# Tuning a minibinder against a DUF1877 family protein

The target is a DUF1877 family protein from Actinomycetes.

Target sequence: MSLLVHTYVRGASGTRYFLDDPDDNLAGFEKSRTKLWGSQAARDLGARFFPQLAASDLYVEPEDARAFLAECDLLGDHLAELGEHSGYGADYVQARLANIREAAVRAVDVGGGVIVW

Starting binder: EKWVEELYRLLDGKLSKRLIEHLAQKALDRFGIPLEEFVEMVKSNADKMKGMEKNQIFSAIFNLMEQ

Folding the sequences together gives this model.
Amino acid sequence: MSLLVHTYVRGASGTRYFLDDPDDNLAGFEKSRTKLWGSQAARDLGARFFPQLAASDLYVEPEDARAFLAECDLLGDHLAELGEHSGYGADYVQARLANIREAAVRAVDVGGGVIVW
Amino acid sequence: EKWVEELYRLLDGKLSKRLIEHLAQKALDRFGIPLEEFVEMVKSNADKMKGMEKNQIFSAIFNLMEQ
């Protein structure tokens, strides 16, 4: 099973409307919750959103989208370290982080949020 | 599984079988909706989703689960 990442906006009634093709945006193997996103390496870098995936699904509300995007860029500056620590390699981390970052960029652009689950 | 195949066809193949399975698992884990209830929920609303695009169908199912 793999994690998925989505961008959403909220409608007037509080419902979520998803903007992306729901099938295309892989966010890593299920074990990446602990081996990568919630790893000690990610936490030592100062990540605050990604480590939530170790224990739960990640729901990023619109007001947090910019901070989440900045965290994507923070992890993106350390791909070699994250790749080695997780055992997945830098290319794998780069590909999955890119999908998450693109969702975060869309969220900032539209005033929406991000779900990783 | 037969239920995954049935829902896949009912939704005109717009959501992958993997995504349907993912939604069913989240329905149970996050919303407390047993599989049989999830399947019936999708079947009961399929006509309303006819002609919708992938993201609209996904949104509709997600919001049904949140109710």

All structures and binding changes here are computed predictions, unconfirmed by measurement.

## Trial 1

Introducing histidine 22 to valine and phenylalanine 62 to aspartate into the binder sharply lowers its predicted affinity, so the starting sequence remains the working design.

Binder His22 rests against target Leu4 and Trp117 and hydrogen-bonds to the latter's backbone. Binder Phe62 nestles among target Arg16, Phe18, Tyr59, Ile115 and Trp117. The variant cannot be placed reliably, plausibly because valine cannot make that bond and aspartate brings charge into a largely hydrophobic patch.

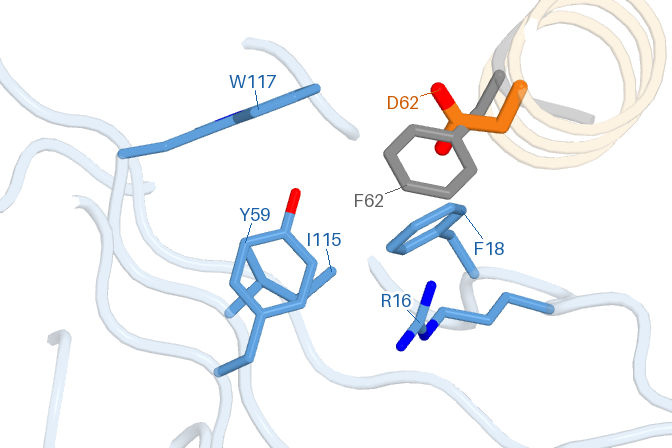
Phenylalanine 62 to aspartate, overlaid on the earlier pose, with the old side chain gray, the new one orange, and target Arg16, Phe18, Tyr59, Ile115 and Trp117 blue. In every panel, a dashed line is a polar contact in that particular model; the text counts only contacts that most of the models share.

## Trial 2

The variant with leucine 23 to tyrosine, asparagine 55 to lysine and serine 59 to methionine is expected to bind far less tightly than the working design.

Binder Leu23 touches target Trp117, while binder Asn55 and Ser59 hydrogen-bond to the backbone of target Phe18. Short polar side chains suit such close approaches, and longer ones may not fit, although no dependable model of the new complex emerges.

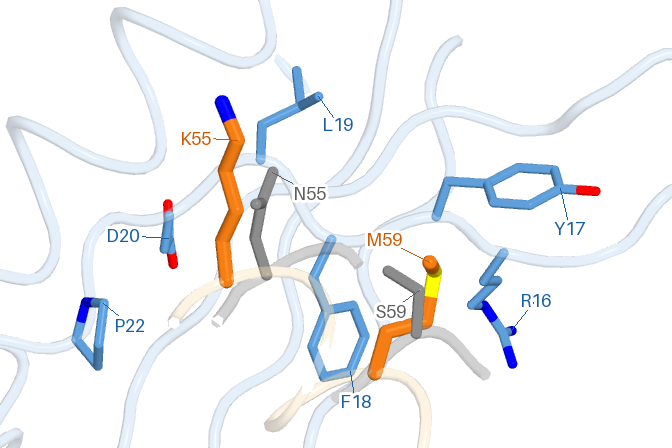
Asparagine 55 to lysine and serine 59 to methionine, beside target Tyr17, Phe18, Leu19 and Asp20.

## Trial 3

Next come leucine 19 to alanine, leucine 23 to phenylalanine and glutamate 66 to aspartate: predicted binding worsens greatly.

Binder Phe23 still meets target Trp117, but the shortened side chains fall out of reach. Position 19 loses target Pro22, and position 66 its salt bridge to target Arg16. A new bridge from binder Lys54 to target Asp23 evidently does not compensate.

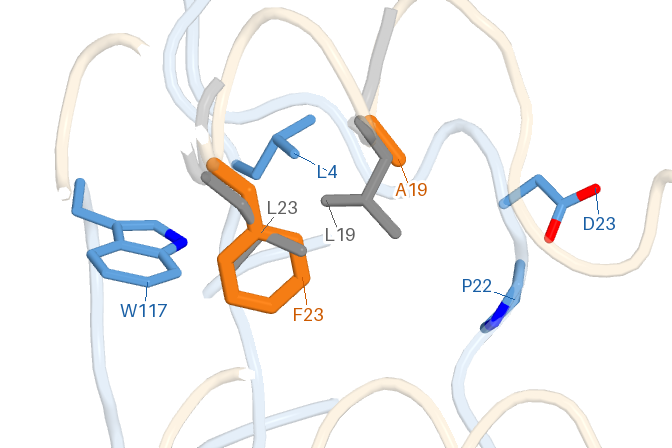
Leucine 19 to alanine and leucine 23 to phenylalanine, with target Leu4, Pro22, Asp23 and Trp117.

## Trial 4

The variant with arginine 18 to tyrosine and aspartate 47 to serine is a keeper: it is predicted to bind better and becomes the working design.

Neither original residue has a lasting target contact, nor does the new serine. Binder Tyr18 lies against target Leu4 and hydrogen-bonds to the backbone of target Ser2. Elsewhere, binder Asn55 gains packing and a backbone hydrogen bond with target Asp20, while binder Ser16, Leu19 and Lys54 release target Asp23, Pro22 and Asp21, respectively. Either mutation could underlie the gain.

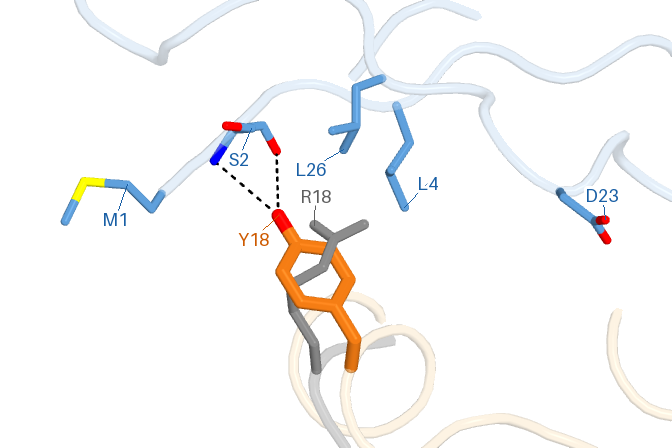
Arginine 18 to tyrosine, near target Met1, Ser2 and Leu4.

## Trial 5

Versus the working design, the variant with asparagine 55 to valine and glutamate 66 to tyrosine is predicted to be much the weaker binder.

Binder Val55 touches target Phe18 and Leu19 but loses the hydrogen bonds to target Phe18 and Asp20. Binder Tyr66 trades the salt bridge with target Arg16 for a hydrogen bond to target Tyr59. The contacts shed in trial 4 return, apparently without offsetting these polar losses.

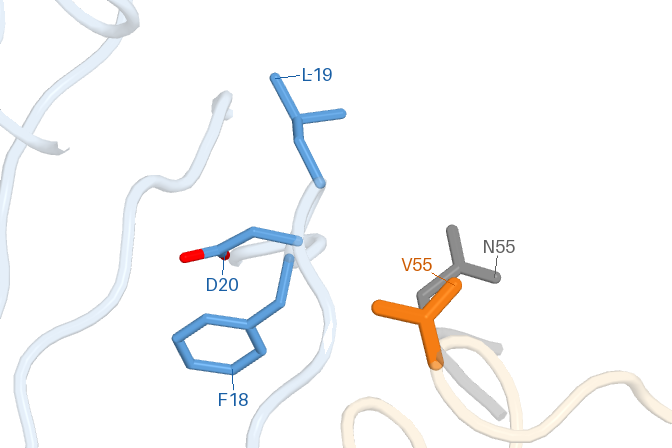
Asparagine 55 to valine, with target Phe18, Leu19 and Asp20.

## Trial 6

Here asparagine 55 to leucine and phenylalanine 58 to asparagine are examined. Modelled binding is greatly diminished.

Binder Phe58 sits against target His6, Phe18 and Trp117, rings that a small amide would cover poorly. Leucine at binder position 55, meanwhile, offers no side-chain hydrogen bond. Both explanations are inferences, since the variant's placement is uncertain.

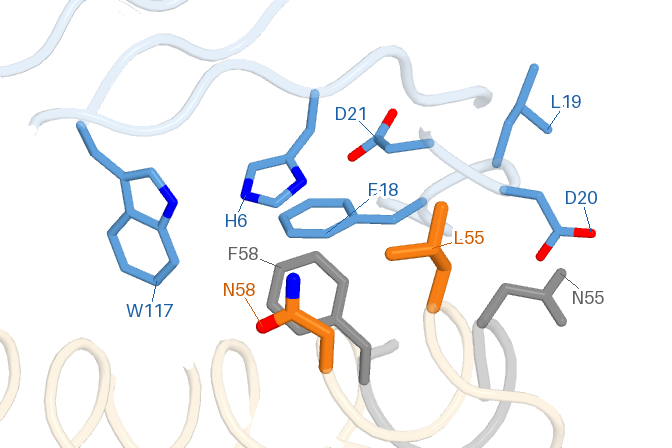
Asparagine 55 to leucine and phenylalanine 58 to asparagine, with target His6, Phe18, Asp20 and Trp117.

## Trial 7

Introducing lysine 54 to leucine and glutamate 66 to isoleucine causes a large drop in computed affinity.

Binder Lys54 only grazes target Asp20, whereas binder Glu66 pairs with target Arg16. The variant finds no convincing binding position, perhaps because both mutations remove charges complementary to the target.

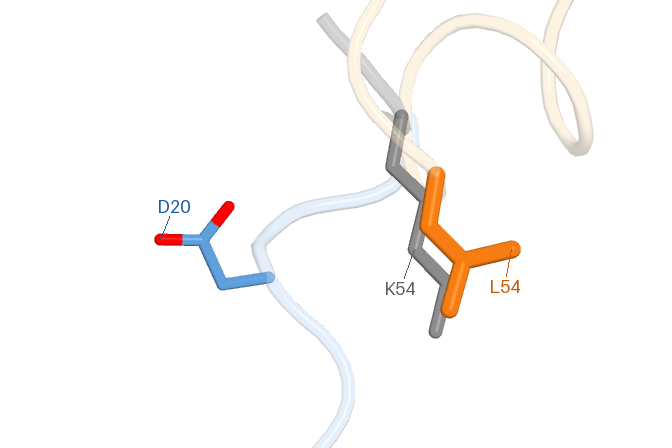
Lysine 54 to leucine, near target Asp20.

## Trial 8

The variant with asparagine 55 to lysine and serine 59 to glutamine is expected to bind much more weakly than the working design.

As in trial 2, both binder residues that bond to the backbone of target Phe18 are replaced, and no trustworthy complex results. Glutamine and lysine can donate hydrogen bonds, which suggests that length and geometry matter as well as polarity.

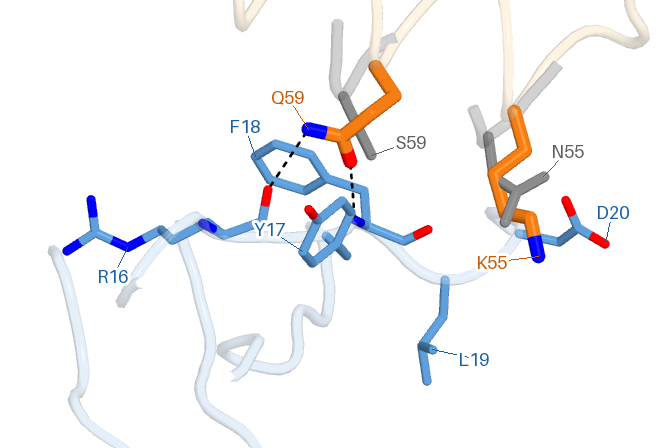
Asparagine 55 to lysine and serine 59 to glutamine, along target Arg16 through Asp20.

## Trial 9

This trial concerns leucine 28 to isoleucine and phenylalanine 58 to methionine: predicted binding worsens.

Binder position 28 has no persistent target contact in either form. Binder Met58 keeps target Phe18 but loses His6 and Trp117, suggesting that a flexible chain cannot replace a broad ring. Binder Asn55 also loses its backbone bond to target Asp20, though binder Phe62 gains contact with target Arg16.

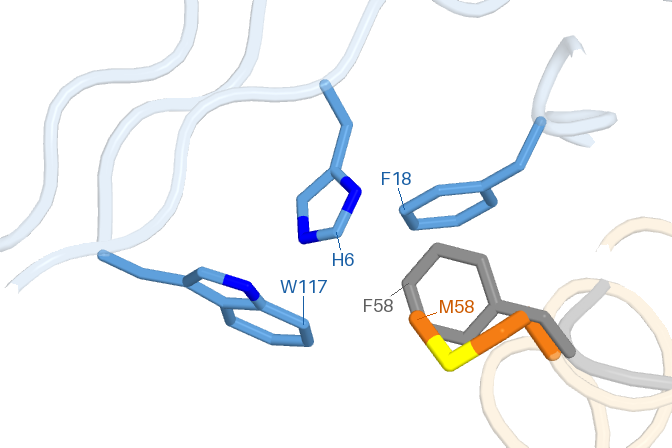
Phenylalanine 58 to methionine, with target His6, Phe18 and Trp117.

## Trial 10

The variant with lysine 2 to alanine and phenylalanine 62 to tyrosine is one to keep: with better predicted binding, it becomes the working design.

Binder Tyr62 retains packing against target Phe18, Tyr59 and Trp117, gives up Ile115, and adds a hydrogen bond to target Tyr59. Adding a hydroxyl while preserving the ring plausibly helps. Binder position 2 engages nothing on the target, but its contribution is not separated out.

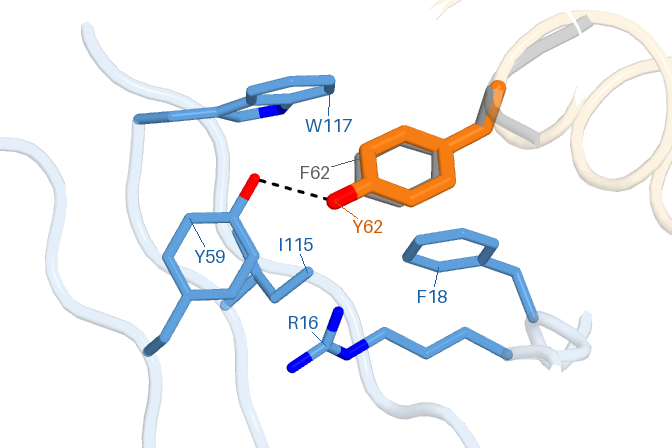
Phenylalanine 62 to tyrosine, among target Phe18, Tyr59, Ile115 and Trp117.

## Trial 11

Against the working design, the variant with glutamate 1 to serine, glutamate 21 to alanine and glutamate 53 to lysine is predicted to be the stronger binder, and replaces it.

None of these glutamates holds on to the target, and among their replacements only Ala21 brushes it, at Met1. The contacts do not explain the gain. Removing negative charge may ease repulsion from this acidic target.

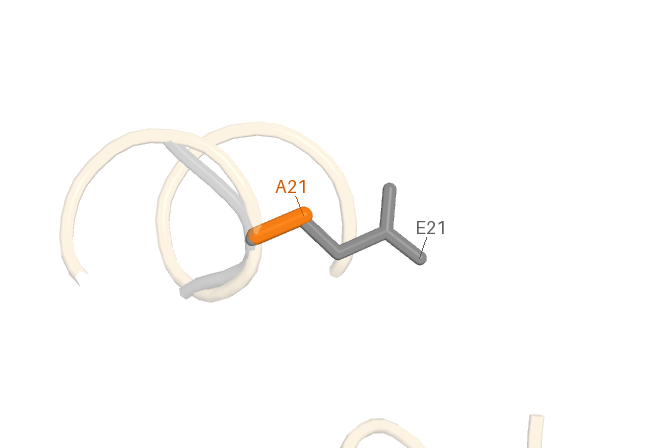
Glutamate 21 to alanine, with no target residue near enough to draw.

## Trial 12

Here the mutations are alanine 2 to glutamate and tyrosine 62 to leucine. Predicted binding falls steeply.

The variant has no well-defined bound arrangement. Binder Ala2 lies outside the interface, so the likelier cause is losing the ring of binder Tyr62 against target Phe18 and Trp117, along with its bond to target Tyr59.

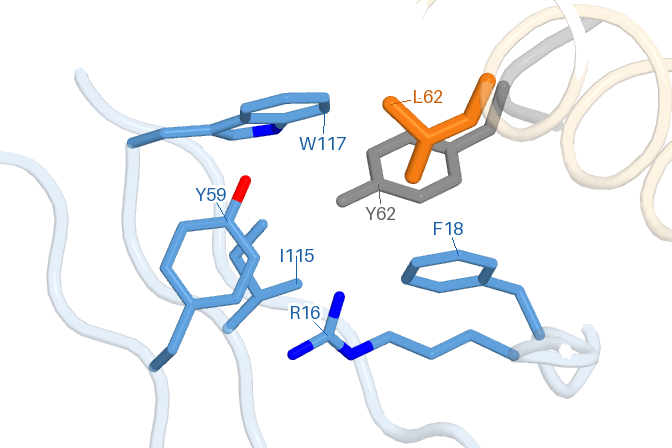
Tyrosine 62 to leucine, with target Phe18, Tyr59 and Trp117.

## Trial 13

Introducing tyrosine 18 to serine and glutamine 56 to glutamate leaves predicted affinity about the same, and the working design stands.

Binder Ser18 gives up the tyrosine's contacts with target Met1, Ser2 and Leu4, while binder Gln25 picks up target Met1. Binder position 56 stays uninvolved. The tyrosine's contacts thus appear dispensable.

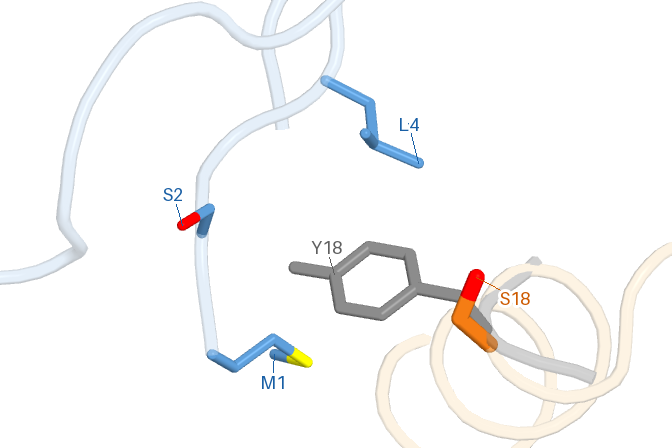
Tyrosine 18 to serine, beside target Met1, Ser2 and Leu4.

## Trial 14

The variant with alanine 2 to glutamate and tyrosine 18 to serine is expected to bind about as well as the working design, which is retained.

The same tyrosine contacts vanish, and binder Glu2 adds none. Trial 4's gain may therefore owe more to removing binder Arg18 or Asp47 than to adding a ring. Tolerance of Glu2 also points to leucine 62 as the problem in trial 12.

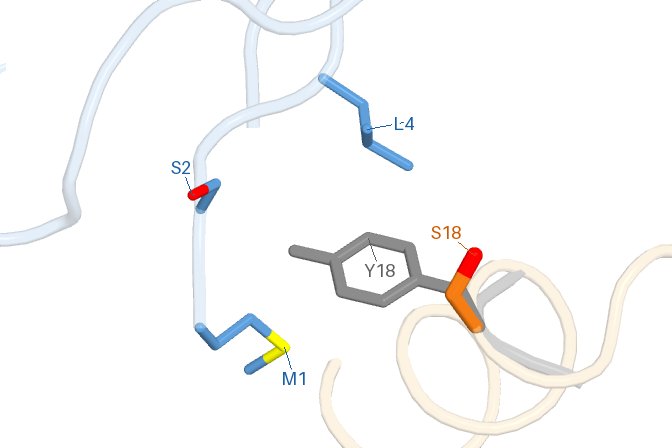
Tyrosine 18 to serine in this variant, with target Met1, Ser2 and Leu4.

## Trial 15

Now consider histidine 22 to leucine and asparagine 63 to tyrosine: computed binding becomes far worse.

Binder Leu22 keeps target Met1 and Leu4 but loses both packing and hydrogen bonding with Trp117. Binder Tyr63 loses the asparagine's contact with target Thr15 and its bond to the backbone of target Arg16. Binder Gln25 and Lys26 take over from Tyr18 at the target's N-terminus, seemingly a poor return for those losses.

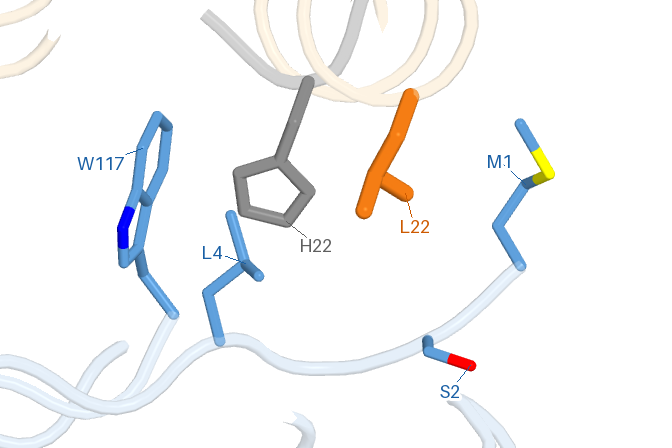
Histidine 22 to leucine, with target Met1, Ser2, Leu4 and Trp117.

## Trial 16

The variant with leucine 23 to valine, phenylalanine 58 to leucine and tyrosine 62 to isoleucine is one to drop: its predicted binding is far weaker.

Binder Val23 no longer reaches target Trp117, binder Leu58 keeps only target Phe18, and binder Ile62 retains packing but lacks the bond to target Tyr59. The salt bridge from binder Arg30 to target Asp57 and the backbone bond from binder Asn55 to target Asp20 also disappear. Smaller hydrophobic residues probably underfill this surface.

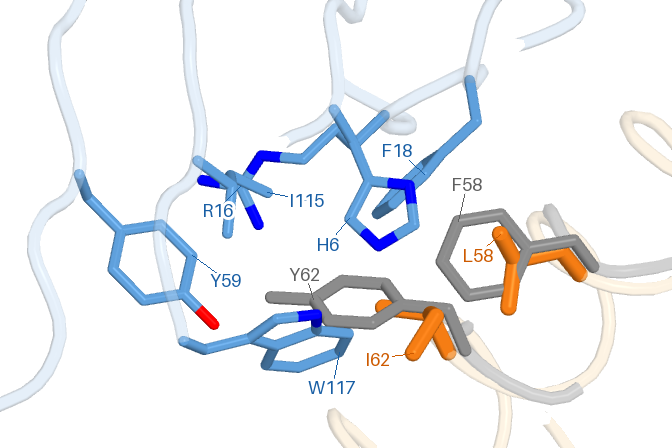
Tyrosine 62 to isoleucine and phenylalanine 58 to leucine, with target His6, Phe18, Tyr59 and Trp117.

## What the predictions favor

The best design carries the mutations of trials 4, 10 and 11 and is predicted to bind far better than the starting binder.

Final binder: SAWVEELYRLLDGKLSKYLIAHLAQKALDRFGIPLEEFVEMVKSNASKMKGMKKNQIFSAIYNLMEQ

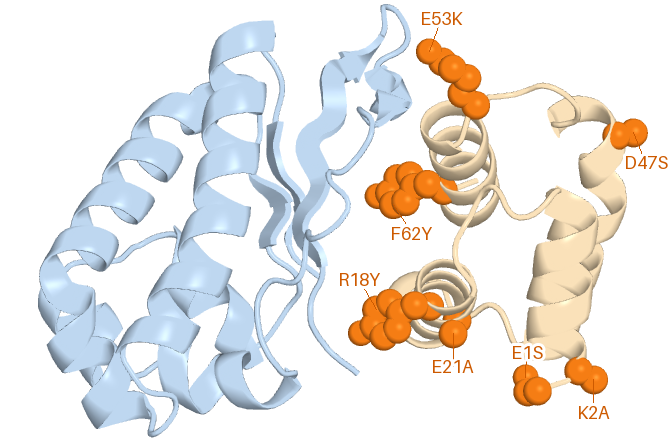
The final complex, with the target pale blue, the binder pale orange and the mutated side chains as orange spheres.

The predictions favor aromatic rings at binder positions 58 and 62, covering target Phe18 and Trp117, with tyrosine at 62 also bonding to target Tyr59. Binder His22 and Leu23 add packing around that tryptophan, and the histidine bonds to its backbone.

Alongside this core, they favor short polar residues, binder Asn55, Ser59 and Asn63, that hydrogen-bond to the target's backbone at Arg16 and Phe18. Complementary charges complete the site: binder Glu66 pairs with target Arg16, and binder Lys26 and Arg30, neither varied here, with target Asp57.

Binder positions 2 and 18 tolerate some variety, and fewer peripheral acidic residues may help. Since mutations always come in groups, individual preferences remain inferences, but the predictions argue against shrinking or charging the aromatic core, making the backbone-binding residues long or hydrophobic, and breaking the salt bridge to target Arg16.